Editing a minibinder against a MaoC family dehydratase

How does a small protein cover a surface that mixes greasy helical side chains, charged groups and a strand edge whose backbone offers hydrogen bonds? This site on a MaoC family dehydratase from Bacillota poses that problem to a 63-residue minibinder. Every structure and every effect on binding described here is computed, not measured.

Target sequence: MEWEKGMTITPIELVITPELVKLYAEVSGDHNRLHLDEEFARTTRFGTRIAHGMLLMAVVTEMLMGAFGLSWARSGQLDVSFVAPVPVGSTLHTDGQVTGVSLDQEGYHFAIETWATIDNGQKVLTATGSVLLSSDLI

Starting binder: MEPKKVRIRFGEDLEEDDYERVVKALFAAGIFPPRFIKEIEDEEVLKKGRKKYKKYKEELGDW

The two are predicted to dock like this:
Amino acid sequence: MEWEKGMTITPIELVITPELVKLYAEVSGDHNRLHLDEEFARTTRFGTRIAHGMLLMAVVTEMLMGAFGLSWARSGQLDVSFVAPVPVGSTLHTDGQVTGVSLDQEGYHFAIETWATIDNGQKVLTATGSVLLSSDLI
Amino acid sequence: MEPKKVRIRFGEDLEEDDYERVVKALFAAGIFPPRFIKEIEDEEVLKKGRKKYKKYKEELGDW
Repeated sequence: MEWEKGMTITPIELVITPELVKLYAEVSGDHNRLHLDEEFARTTRFGTRIAHGMLLMAVVTEMLMGAFGLSWARSGQLDVSFVAPVPVGSTLHTDGQVTGVSLDQEGYHFAIETWATIDNGQKVLTATGSVLLSSDLI
Repeated sequence: MEPKKVRIRFGEDLEEDDYERVVKALFAAGIFPPRFIKEIEDEEVLKKGRKKYKKYKEELGDW
């Protein structure tokens, strides 16, 4: 697929179930009670269990891998801002677009904007990043 | 709530370019996409990834 400025990235929709969060804690080693213990989480400023911030970023990364494949794994970069928490049980919607294209001796550099929302339309994550599509990295 | 920010770079540990190796490279970078989290049981990859993940988590605090 040839990318141009303004082209959108195929989005992901994912329900952040309690089971997924438990599995993510096991894989990542991140067993913070904020994600796993409703009684503890109720005492925090969040008021309920929230998804790992890194889980949200991992879903965005999955979307970008779907769009850019191996090029993302080789050269992808993201500056991620976590702007609001995601309560466990929410449905996460990721999205993104190409915001710029430039060419140099290494290949095509694509600037990327991504974000995630939950069902009430609240934005929970924003990110800007880049990827290099280089013929030399095949 | 004040936004927490993280910068992520891929490719630092990418040694191979087939599908399985790319998924392992993501895990080694500390990024565990939900689609693949049941597929990788390689303990060395997970150990490396958790070390990277821990550094990111320190920047994020309790998120």

Each candidate is made from the reference, the best design so far, and replaces it only by ranking higher. Residues are the binder's unless assigned to the target.

Should D17L+F32D be considered a gain-of-binding variant? Loop residue D17 touches target L70 and forms a salt bridge with target R74, while F32, in another loop, lies against target Y24, V27 and S28.

Prediction: No, it loses binding. Neither new residue keeps a steady contact, and the binder shifts. Losing either the charge pair or the aromatic packing could be responsible.

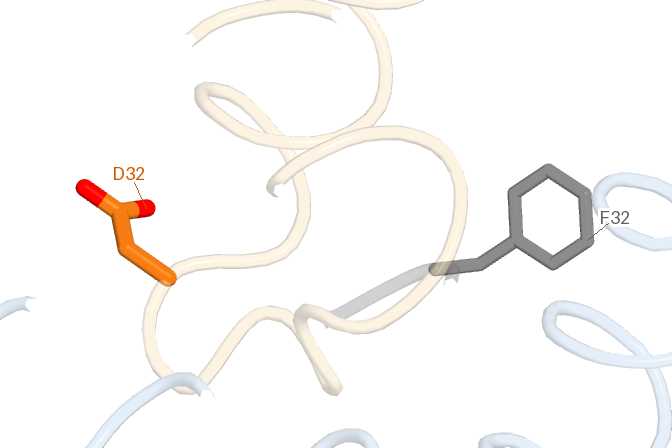
F32D, with the old binder overlaid on the new pose, the old side chain gray and the new orange; target residues, blue in other close-ups, are too distant to draw. The close-ups each come from a single predicted structure, whose polar contacts are dashed; the description keeps to bonds found in a majority of the models.

Would ordering K4T+I37H give me a better binder than I have now? Strand residue K4 pairs its backbone with target F82, and I37, in the second helix, touches target L23 and V27.

Prediction: No, an equivalent binder. Threonine keeps the backbone hydrogen bond, and histidine keeps isoleucine's partners while adding target Y24. Both apparently fill the old roles.

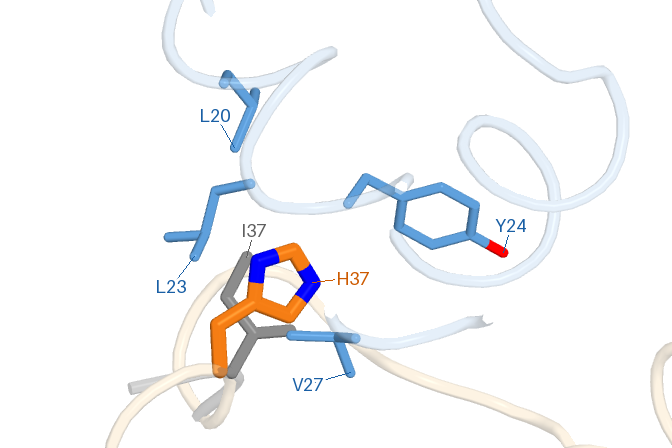
I37H beside target L20, L23, Y24 and V27.

Loop residue E12 has no steady contact with the target. Does the E12F variant still hold on as well as before?

Prediction: Yes, and even better. F12 rests on target A73 and takes over the backbone hydrogen bond that binder G11 made to it. A ring probably suits this nonpolar spot better than a carboxylate, although neighboring contacts also rearrange. E12F is carried forward.

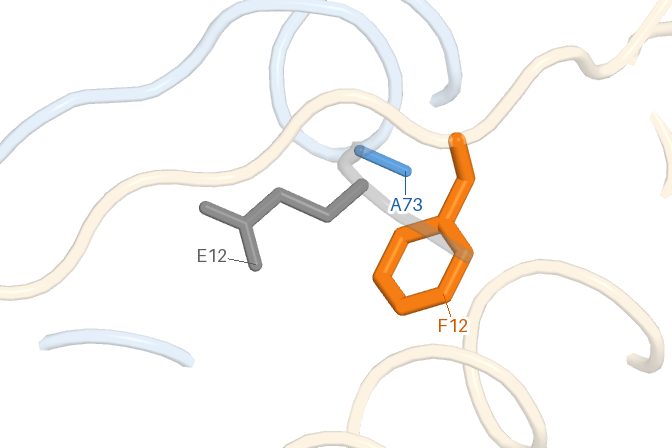
E12F beside target A73, with the old binder overlaid on the new pose.

Were the binder to carry K4L+I37P, how would it fare? K4 still pairs with the backbone of target F82, and I37 meets target L23 and V27.

Prediction: Likely worse than the reference. L4 keeps the hydrogen bond and adds packing against target F82, but P37 loses steady contact. Proline is the likelier culprit, since it has less reach and can disturb a helix.

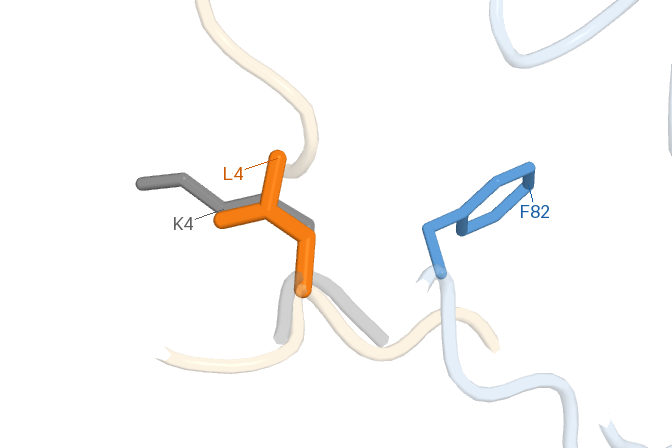
K4L beside target F82.

R35, in the second helix, leans on target E62. Does R35E leave binding intact?

Prediction: Yes, essentially untouched. E35 brings a like charge near target E62, yet still touches it and hydrogen-bonds to it through the backbone. This contact seems to depend little on side-chain charge.

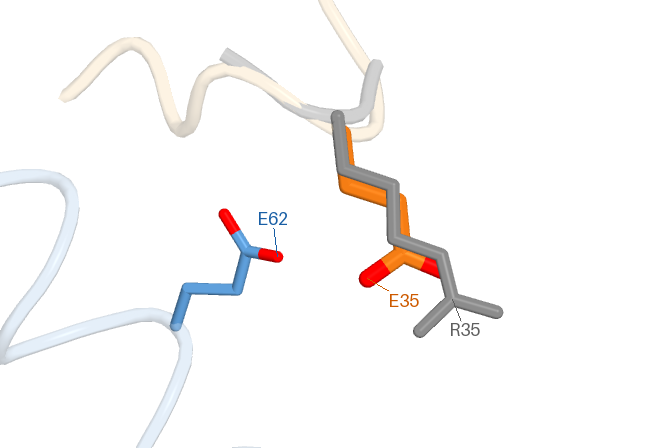
R35E beside target E62.

True or false: M1F+Y53S strengthens binding. Terminal M1 touches target F46. Y53, in the third helix, lies against target Y24, S28 and M54 and hydrogen-bonds to target D30.

Prediction: False; binding is essentially unchanged. F1 spreads over target F46, V83, A84 and P85, whereas S53 only grazes target S28. A gain at one position may offset a loss at the other.

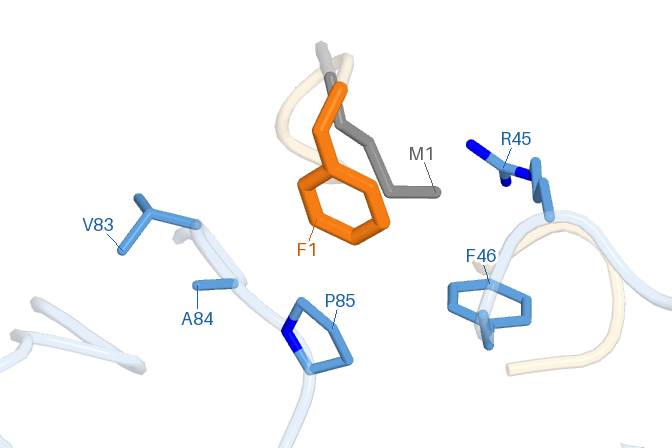
M1F among target R45, F46, V83, A84 and P85.

Should K5A+P34A count as a gain-of-binding variant? Strand residue K5 touches target S81, and P34, starting the second helix, nestles among target L14, L20, L55, A58 and V59.

Prediction: No, it loses binding. A5 has no steady partner, and A34 only brushes target L20. Underfilling the hydrophobic pocket is the most plausible cause, though K5A may contribute.

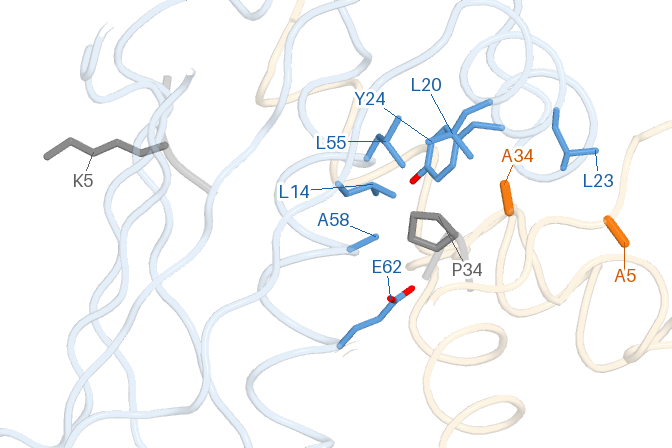
P34A and K5A, with target residues including L14, L20, L55 and A58.

Would ordering E16D+L26F give me a better binder? Loop residue E16 scarcely reaches target L70, while L26, in the first helix, contacts target T61 and M65.

Prediction: Yes, a better binder. F26 keeps both partners and extends to target W72 and A73, while D16 stays marginal. The larger ring probably covers this largely nonpolar patch more fully, although the edits are not tested apart. Both join the reference.

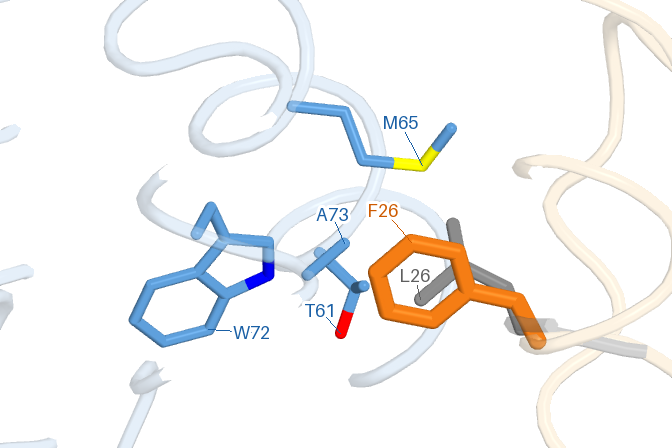
L26F against target T61, M65, W72 and A73.

Strand residue R9 lies along target Q77. Does the R9Q variant still hold onto the target as well as before?

Prediction: Yes, just as well. Glutamine keeps that contact, suggesting that a fairly long polar side chain suffices without a positive charge. The reference keeps R9.

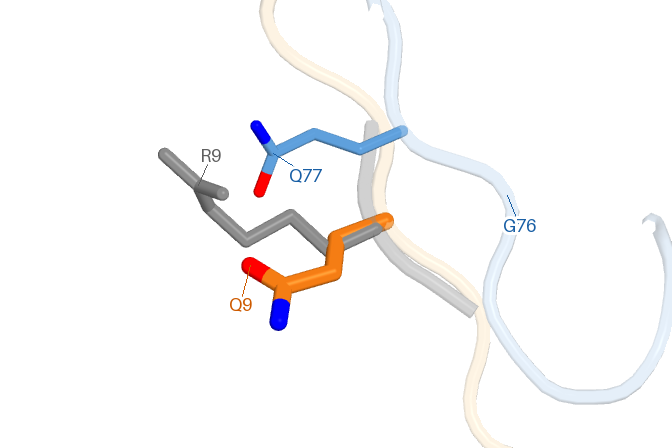
R9Q beside target G76 and Q77.

How would a binder carrying F10D+F12A fare? Loop residue F10 touches target T61, W72 and G76, and F12 rests on target A73. Their backbones hydrogen-bond to target G76 and A73, respectively.

Prediction: Likely worse than the reference. D10 hydrogen-bonds to target W72 and A12 hardly meets target A73, with both backbone bonds gone. Removing the two rings together probably unseats the loop.

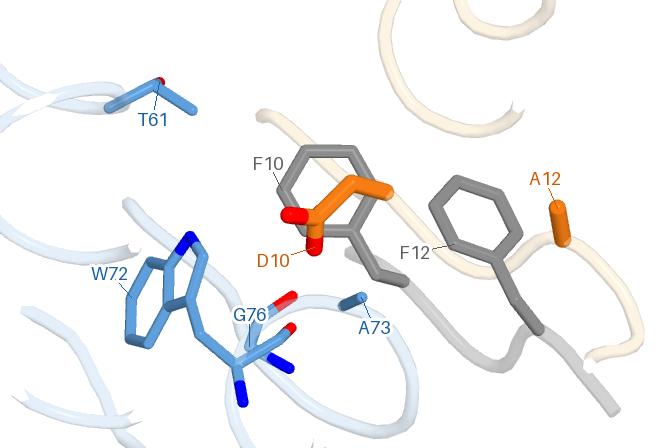
F10D and F12A near target T61, W72, A73 and G76.

Does I31F+K57Y leave binding intact? Loop residue I31 sits against target A58 and T61. K57, in the third helix, makes a salt bridge with target D30 and a hydrogen bond with target H35.

Prediction: No, it impairs binding. F31 contacts target M54 instead, and Y57 touches target D30 but makes neither polar link. The ring may be too bulky for isoleucine's niche, and tyrosine cannot supply lysine's charge.

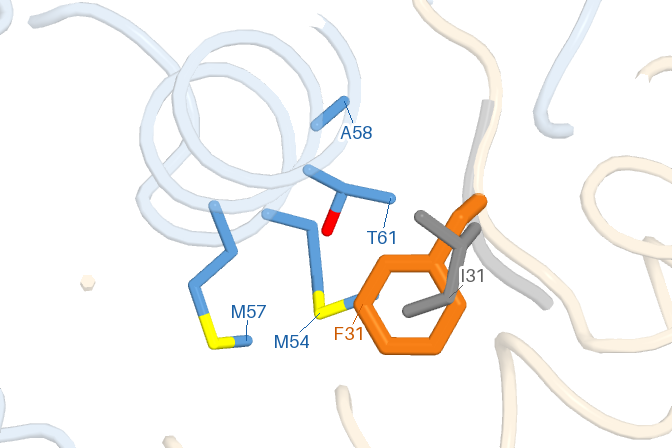
I31F near target M54, M57, A58 and T61.

True or false: P33I+F36Y strengthens binding. Loop residue P33 contacts target E62, and F36, in the second helix, just brushes target M65.

Prediction: True, binding improves. I33 still meets target E62 and Y36 has no steady partner, so their contacts do not explain the gain. Elsewhere, binder R9 acquires a salt bridge with target D79. Both edits are kept.

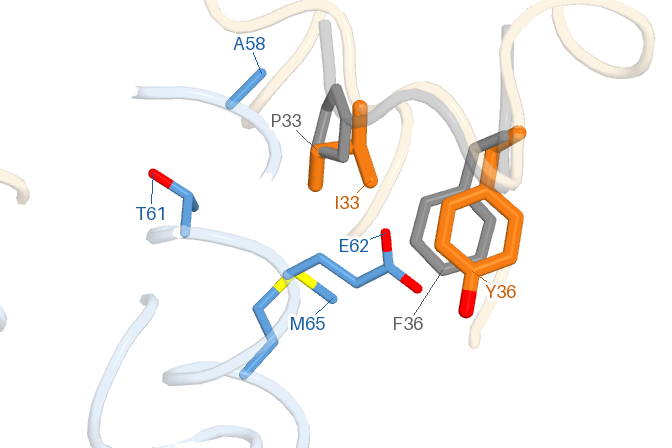
P33I and F36Y near target A58, T61, E62 and M65.

Is I31V+F32W a gain-of-binding variant? I31 now touches target M57, A58 and T61, and F32 covers target Y24, V27 and S28.

Prediction: No, it loses binding. Both replacements keep those partners, but binder P34 loses target L55 and binder M1 loses target F46 and P85. The bulkier tryptophan may nudge the binder out of its fit.

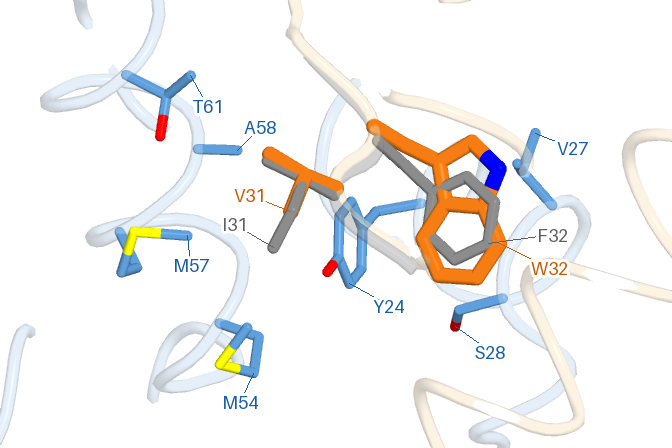
F32W and I31V, with target residues including Y24, V27, S28, M57, A58 and T61.

Would ordering F10Q+L46Q get me a better binder? F10 touches target W72 and shares a backbone hydrogen bond with target G76. L46, in the third helix, grazes target V27.

Prediction: No, an equivalent binder. Q10 preserves those contacts and adds target A73, while Q46 settles against target V27. Position 10 apparently can do without a ring when packing and backbone pairing survive.

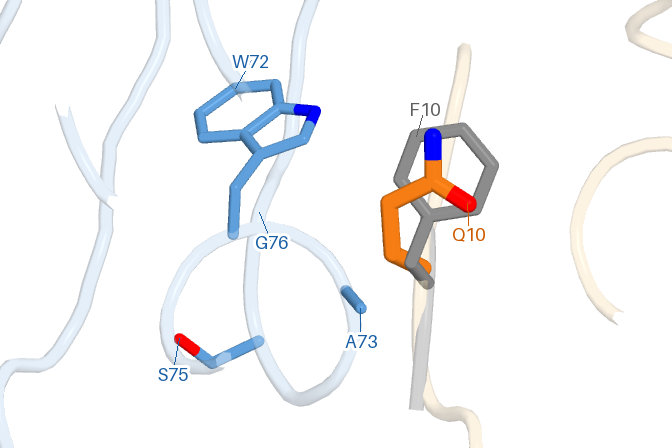
F10Q beside target W72, A73, S75 and G76.

Does the M1K+W63T variant hold on as well as before? At the binder's two ends, M1 touches target F46 and P85, and W63 covers target F46, F82, A84 and P85.

Prediction: Yes, just as well. K1 sits near the like charge of target R45, and T63 retains only target F82. The terminal packing seems to contribute little, and the reference stays unchanged.

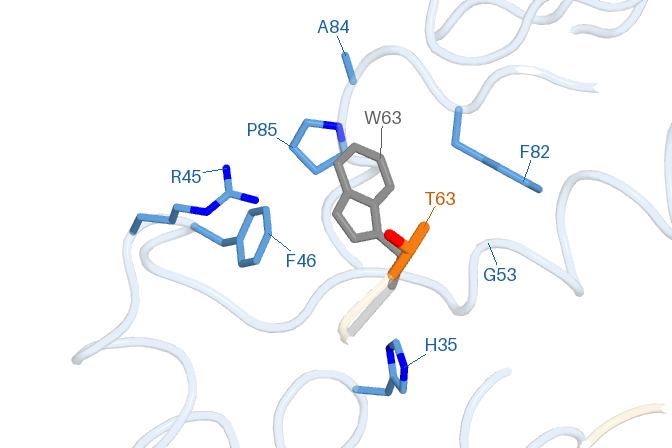
W63T, with target residues including F46, F82, A84 and P85.

Were the binder to carry Y19E+I31V, how would it fare? Y19, in the first helix, has no steady target contact, and I31 meets target M57, A58 and T61.

Prediction: Likely better than the reference. E19 also lacks a steady partner and V31 keeps the same neighbors, leaving the cause unclear. Elsewhere, binder R9 gains a hydrogen bond to the backbone of target L78, and binder L60 reaches target G53. Both edits are adopted. The result points to F32W as the earlier liability, unless Y19E masks a cost of valine.

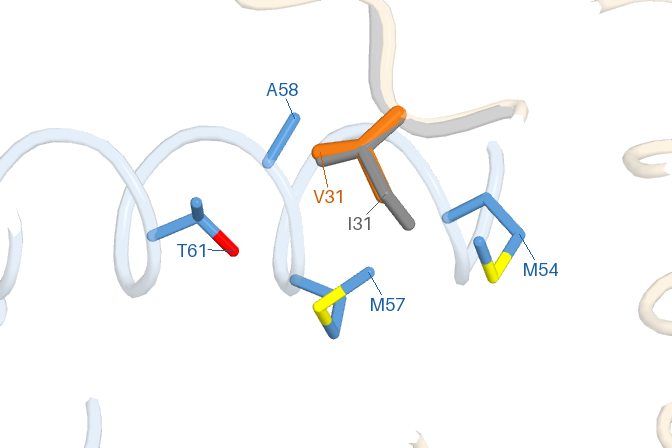
I31V near target M54, M57, A58 and T61.

Does L46G+K57D leave binding intact? L46 lightly touches target V27, while K57 forms its salt bridge with target D30 and its hydrogen bond with target H35.

Prediction: No, it impairs binding severely. The binder cannot be placed reliably, so its new contacts are unknown. Aspartate may repel target D30, and glycine may loosen the third helix.

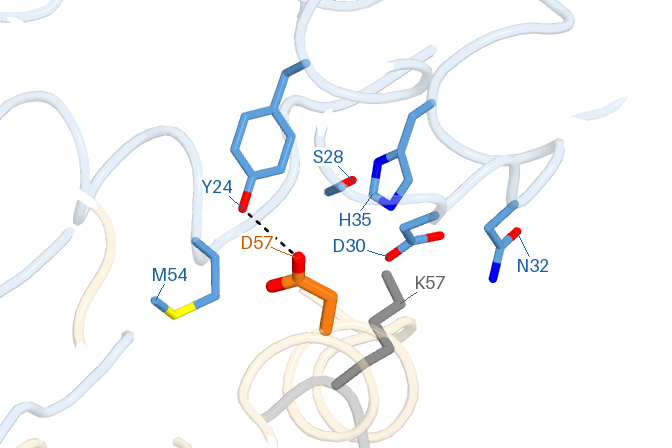
K57D, with target residues including D30, N32 and H35.

The best design carries E12F+E16D+Y19E+L26F+I31V+P33I+F36Y. It is predicted to bind far better than the start, and its interface is modelled with confidence.

Final binder: MEPKKVRIRFGFDLEDDDEERVVKAFFAAGVFIPRYIKEIEDEEVLKKGRKKYKKYKEELGDW

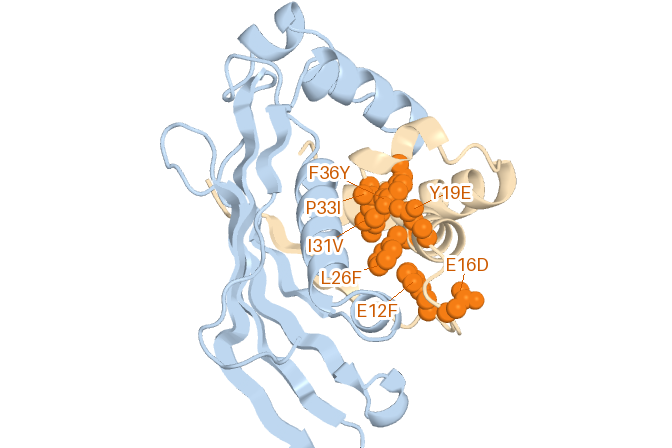
The final complex, with the target pale blue, the binder pale orange and side chains that differ from the start as orange spheres.

What does this target want from a binder? The predictions favor a strand whose residues 4, 6 and 8 pair with the backbone of target F82, V80 and L78, followed by a loop that bonds to target G76 and A73. They favor phenylalanine at 12, the only gain traced to a single edit, and probably at 26, both near target A73. Position 10 appears to accept phenylalanine or glutamine.

Against the target's helices, they favor a compact branched residue at 31, phenylalanine at 32, proline in the hydrophobic pocket at 34, and a side chain at 37 that reaches target L23. Lysine at 57 complements target D30 and H35. The chain ends and positions 9 and 35 look more forgiving.

The predictions argue against aspartate or tryptophan at 32, phenylalanine at 31, alanine at 34, proline at 37, stripping both rings from 10 and 12, and especially an acid at 57 combined with glycine at 46. All these warnings come from paired edits, so blame on any one residue remains an inference.